The binder covered an exposed strand edge on a bacterial regulatory protein, along with the side chains and loops on either side of it. The binder itself was a miniprotein of 78 residues. All structures and outcomes here were computed rather than measured, so the effects on binding may be mistaken.

Target sequence: MMISIGYRNYLLAERIVAIVSPETRPTRNLIAGAKERGMLVDATMGKKTKSVIVTNSNHVVLSANSADTIVHRIEMSGEKIRVDEEN

Starting binder: SIDEISEEELEKVTSDMDKEDKKEVVKSVRELYKAGKKGSKKVRYIDKNGKKKELEIGMLFDDEGKFIFINFNEKDLN

The binder's third strand paired with the target through backbone hydrogen bonds to target Arg8, Tyr10 and Leu12. Salt bridges flanked this pairing, from binder Asp62 to target Arg15 and from binder Glu74 to target Arg8. Each variant was made from, and compared with, the working design, meaning the best one so far. Mutated residues always belong to the binder.

## Variant 1: Ile68Ser and Asn73Val

In the third strand, Ile68 paired its backbone with target Leu12 and touched Ser57, while Asn73 lay against target Met45. Predicted affinity fell, and the variant was dropped. Ser68 kept the pairing and hydrogen-bonded to target Arg15, but Val73 only grazed Met45. The new polar contact may not have repaid the lost packing, although neither mutation was tested alone.

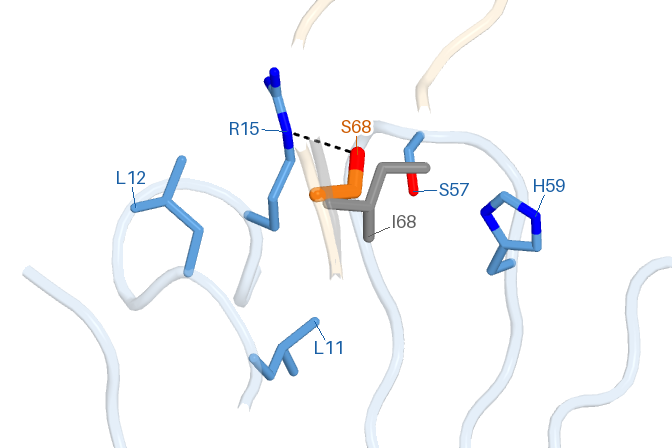
Ile68Ser, with the old side chain in gray, the new one in orange, and target Leu11, Leu12, Arg15, Ser57 and His59 in blue. Dashes in these pictures mark polar contacts in a single prediction; the text goes by what most predictions agree on, which may be fewer bonds.

## Variant 2: Phe67Ile and Asn71Tyr

Phe67, in the loop before the third strand, rested on target Met2 and Leu12. Asn71, within the strand, hydrogen-bonded to target Asn9. The modelled interface deteriorated sharply. Ile67 kept Met2 and a backbone hydrogen bond to target Arg15 but lost Leu12, and Tyr71 merely brushed target Arg8 and Asn9. Either loss could have contributed, and both mutations were discarded.

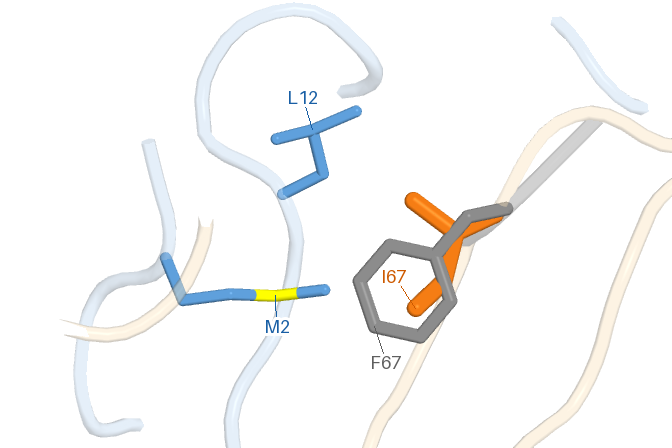
Phe67Ile beside target Met2 and Leu12.

## Variant 3: Leu60Thr and Asn71Thr

Threonine replaced both Leu60, which reached from the second strand to target His59, and Asn71, the partner of target Asn9. The pair was predicted to impair binding severely and was not kept. The binder could no longer be placed reliably, so there were no new contacts to read and no way to divide the effect between the mutations.

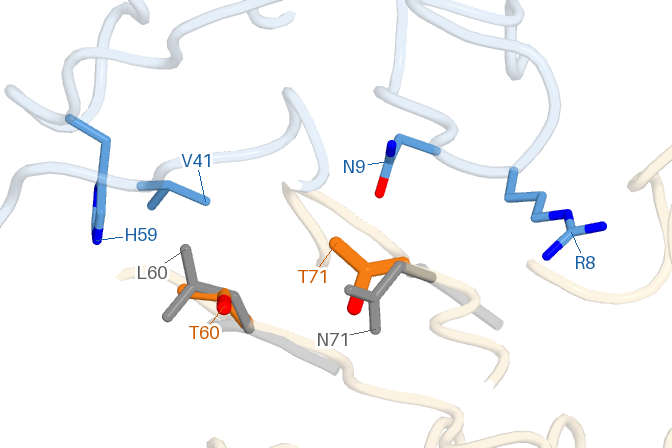
Asn71Thr and Leu60Thr with target Arg8, Asn9, Val41 and His59.

## Variant 4: Phe69Thr

The ring of Phe69 extended from the third strand across target Asn9, Leu11, Val41 and Ala43. Threonine here was expected to hurt, and the working design stayed as it was. Thr69 reached only Leu11, probably because a small, partly polar side chain could not cover this broad, mostly hydrophobic patch.

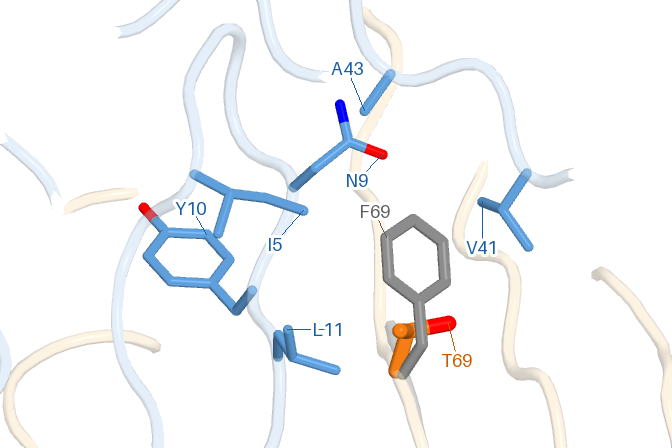
Phe69Thr among target Asn9, Leu11, Val41 and Ala43.

## Variant 5: Asn71Phe

This mutation exchanged the amide of Asn71, hydrogen-bonded to target Asn9, for an aromatic ring. Predicted affinity fell steeply, so asparagine stayed. Phe71 still touched Asn9 but could not hydrogen-bond to it. Since the polar tyrosine and threonine had also appeared in poor variants, the size and shape of asparagine may have mattered along with its polarity.

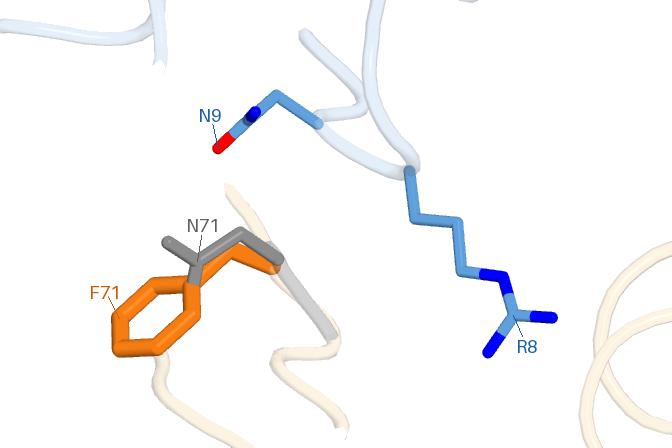
Asn71Phe next to target Arg8 and Asn9.

## Variant 6: Ile2Pro and Val13Ala

Ile2, in the binder's N-terminal loop, had no lasting contact with the target, and Val13 in the first helix only skimmed target Arg8 and Tyr10. Predicted affinity was essentially unchanged, and the variant was not adopted. Pro2 also stayed clear of the target, while Ala13 still brushed Arg8. Both positions apparently contributed little at this stage.

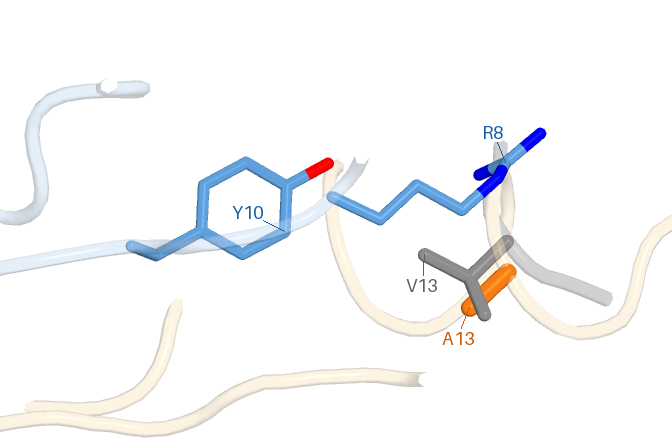
Val13Ala near target Arg8 and Tyr10.

## Variant 7: Asp62Asn

Asp62 formed a salt bridge from a binder loop to target Arg15. Its neutral counterpart was expected to hurt badly and was rejected. Asn62 lay against target Ser57, the salt bridge was gone, and binder Ile68 lost its own contact with Ser57. Because the two side chains are so alike in shape, the negative charge was probably what counted.

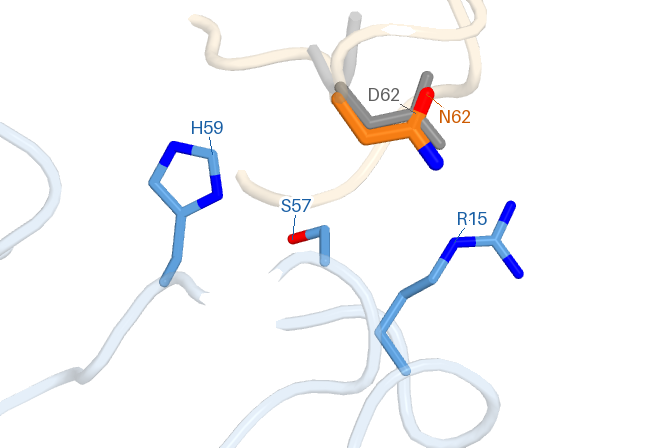
Asp62Asn with target Arg15, Ser57 and His59.

## Variant 8: Leu60Gly

Glycine removed the second-strand side chain that had leaned on target His59. The modelled interface deteriorated greatly, and Leu60 was retained. No dependable binding arrangement emerged. The His59 contact alone hardly explained so large an effect; leucine may also have supported the binder's own sheet, which a flexible glycine would tend to weaken.

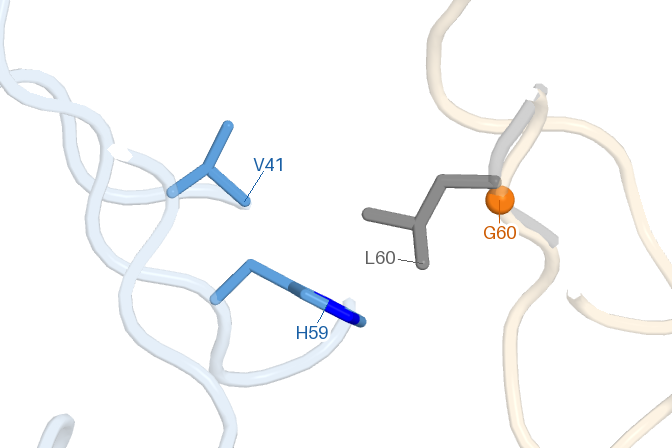
Leu60Gly near target Val41 and His59.

## Variant 9: Phe69Lys

A long, charged side chain took the place of the ring covering target Asn9, Leu11, Val41 and Ala43. This was predicted to impair binding heavily, and it was set aside. The binder's position became uncertain. Burying a charge against a largely nonpolar patch is costly, which could explain why lysine fared worse than threonine had.

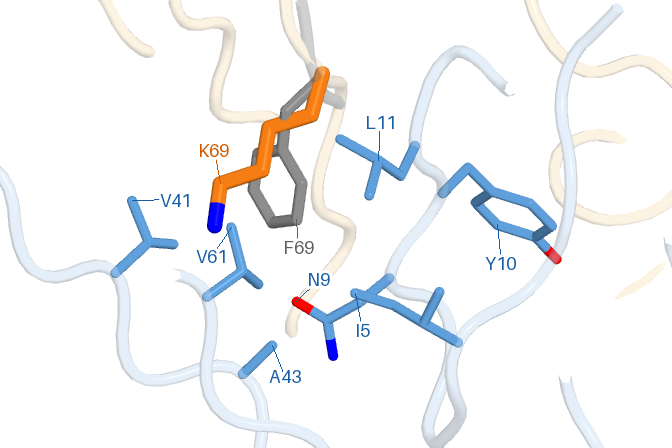
Phe69Lys, overlaid on the working design's pose, with target Asn9, Leu11, Val41 and Ala43.

## Variant 10: Glu9Ser and Phe72Asn

Glu9 in the first helix touched target Tyr10. Phe72 in the third strand lay against both Tyr10 and Arg8 and paired its backbone with Arg8. Predicted affinity fell a long way, and neither mutation was kept. The complex could not be modelled with confidence. Stripping packing from around Tyr10 was a plausible cause, though the two effects could not be separated.

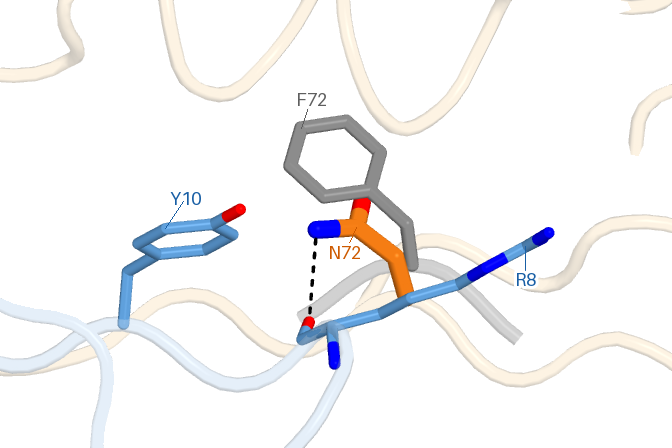
Phe72Asn beside target Arg8 and Tyr10.

## Variant 11: Ile70Met

Ile70, midway along the third strand, met target Tyr10 through both its side chain and its backbone. Methionine was predicted to improve binding, and this became the working design. Met70 preserved those contacts and also reached target Met2, as did binder Glu4. The longer, unbranched side chain probably bridged a gap that isoleucine had left open.

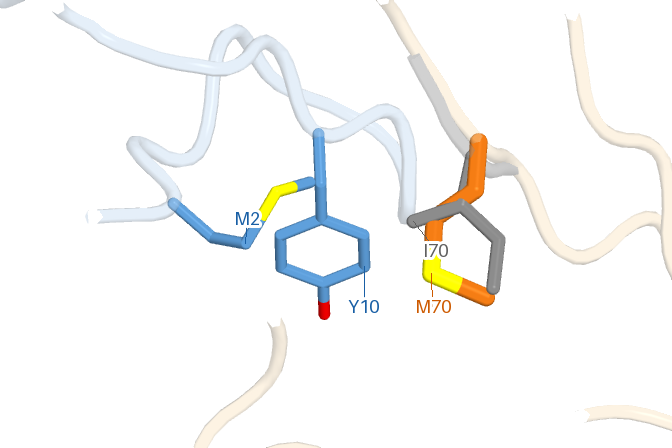
Ile70Met with target Met2 and Tyr10.

## Variant 12: Glu4Phe and Asn73Arg

Glu4, in the N-terminal loop, touched target Met2 and sat close to the like charge of target Glu14. Asn73 now made only glancing contact with target Met45. The modelled interface improved, and both mutations were carried forward. Phe4 lay against Met2 and formed a backbone hydrogen bond with it, while Arg73 reached Met45 and hydrogen-bonded to target Asn9. Relief of charge repulsion and the longer reach of arginine could each have helped, but neither was isolated.

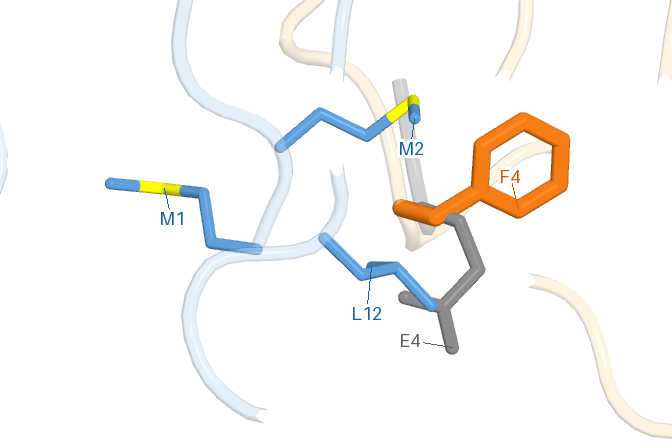
Glu4Phe near target Met1, Met2 and Leu12.

## Variant 13: Phe67Ile and Met70Phe

Both original side chains touched target Met2, with Phe67 also covering Leu12 and Met70 covering Tyr10. Together the mutations were expected to hurt, so the working design stood. Phe70 kept the partners of methionine, but Ile67 again missed Leu12, and binder Phe4 lost its backbone bond to Met2. A shorter residue at 67 or a more rigid one at 70 may have disturbed the shared packing around Met2.

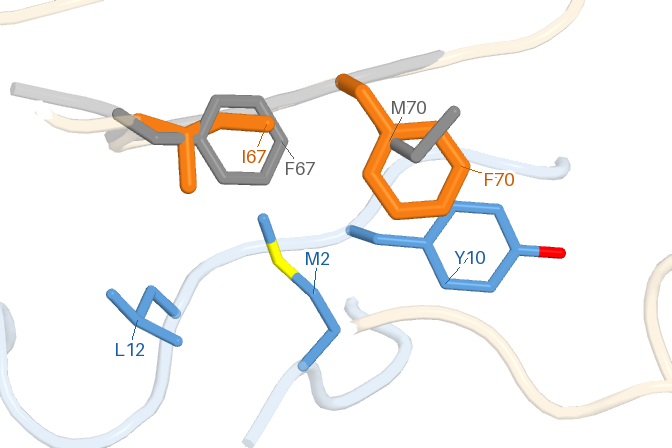
Met70Phe and Phe67Ile with target Met2, Tyr10 and Leu12.

## Variant 14: Glu9Ile

In the working design, Glu9 both touched and hydrogen-bonded to target Tyr10. With isoleucine, predicted affinity held about level, and glutamate was left in place. Ile9 contacted Tyr10 and target Met2, but the hydrogen bond to Tyr10 disappeared, as did the backbone bond from binder Phe4 to Met2. Extra nonpolar contact seemed to offset the lost bonds.

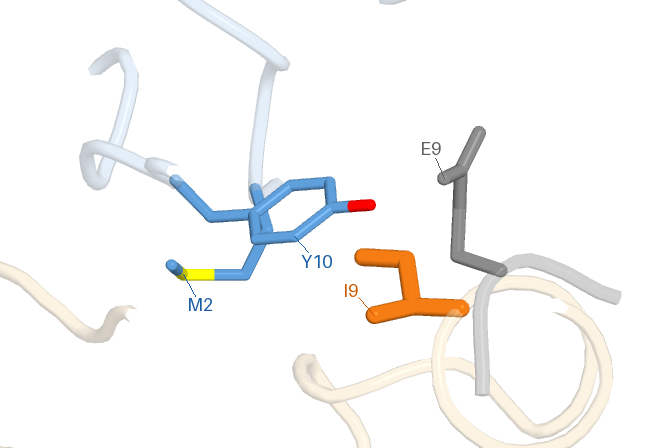
Glu9Ile beside target Met2 and Tyr10.

## Variant 15: Ile68Val and Phe69Lys

These strand neighbors faced different partners, Ile68 contacting target Leu12 and Ser57, and Phe69 covering target Asn9, Leu11 and Val41. The modelled interface deteriorated drastically, and the pair was abandoned. No trustworthy placement was found. Lysine alone had done the same earlier, so it was the likely cause, and little could be learned about valine.

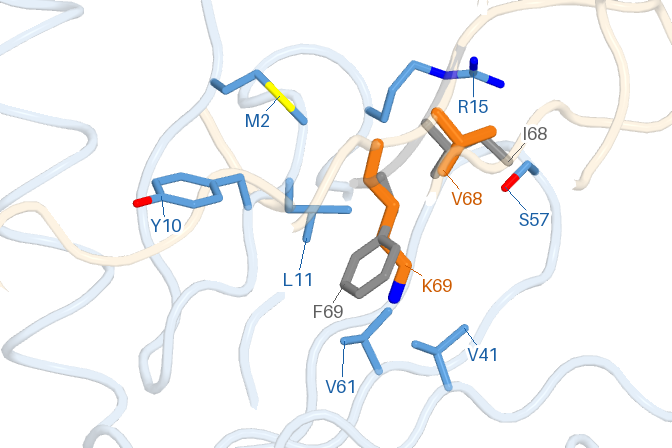
Phe69Lys and Ile68Val, overlaid on the working design's pose, with target Leu11, Arg15, Val41 and Ser57.

## Variant 16: Phe72Met

Methionine offered a flexible, still hydrophobic substitute for the ring lying against target Arg8 and Tyr10. It was predicted to impair binding strongly, and Phe72 remained. Met72 kept the backbone pairing and side-chain contact with Arg8 but lost Tyr10. Hydrophobicity alone was apparently insufficient, and a flat ring seemed necessary to engage both residues.

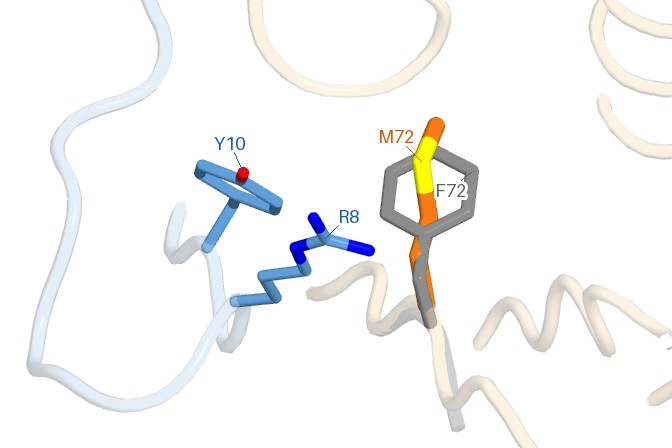
Phe72Met with target Arg8 and Tyr10.

## Variant 17: Ile68Leu

This mutation moved the branch point of Ile68, which paired with target Leu12 and touched Ser57. Predicted affinity rose, and the variant became the working design. Leu68 kept the pairing and nestled among target Leu11, Arg15, Thr55 and His59, while binder Asp62 took up Ser57. Branching farther from the backbone probably let it fill this site better, even though binder Leu60 lost His59 and Met70 lost its side-chain contact with Tyr10.

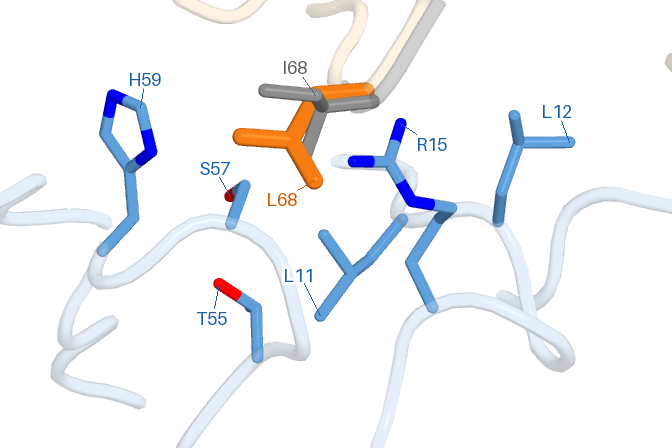
Ile68Leu among target Leu11, Leu12, Arg15, Thr55, Ser57 and His59.

## Variant 18: Leu68Met

An unbranched chain replaced the leucine seated among target Leu11, Arg15, Thr55 and His59. The modelled interface neither improved nor deteriorated appreciably, so leucine stayed. Met68 traded Leu11 for Ser57 and kept the other contacts, and binder Lys66 gained a backbone hydrogen bond to Arg15. The site appeared to accept either nonpolar side chain with enough reach.

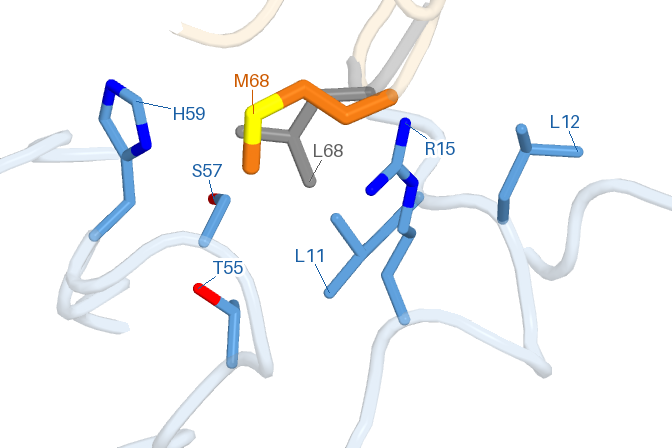
Leu68Met among target Leu11, Leu12, Arg15, Thr55, Ser57 and His59.

## The final design

The best design was variant 17, which combined Glu4Phe, Ile68Leu, Ile70Met and Asn73Arg. Its interface was modelled with confidence, and it was predicted to bind far better than the starting binder.

Final binder: SIDFISEEELEKVTSDMDKEDKKEVVKSVRELYKAGKKGSKKVRYIDKNGKKKELEIGMLFDDEGKFLFMNFREKDLN

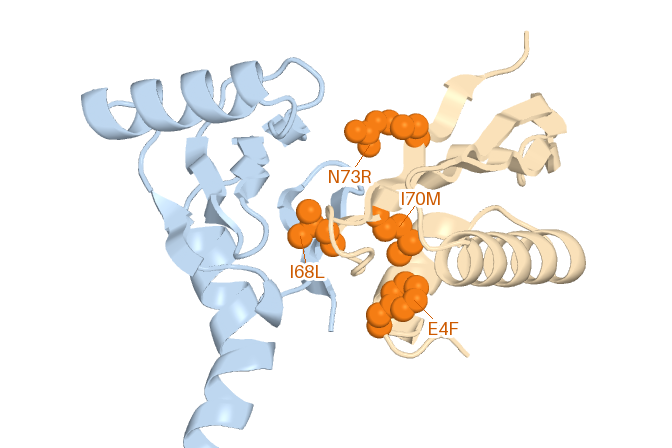
The final complex, with the target in pale blue, the binder in pale orange, and side chains that differ from the start as orange spheres.

## What the predictions favored

The predictions favored a binder strand paired with target Arg8, Tyr10 and Leu12, with closely fitted side chains on both faces. Phenylalanine was preferred at binder position 69, over target Leu11, Val41 and Ala43, and at 72, against target Arg8 and Tyr10. Position 68 suited leucine or methionine reaching target Thr55 and His59, and 70 suited methionine reaching target Met2. Phe67 also belonged to that cluster around Met2, although it was never changed alone.

At the margins, the models favored a negative charge at 62 facing target Arg15, asparagine at 71 beside target Asn9, and leucine at 60. Phe4 and Arg73 were supported only as a pair, and the Glu74 salt bridge went untested. Positions 2, 9 and 13 looked more tolerant.

The changes to avoid, by these predictions, were a small polar or charged residue at 69, loss of the ring at 72, a bulky ring at 71, glycine at 60 and neutralizing Asp62.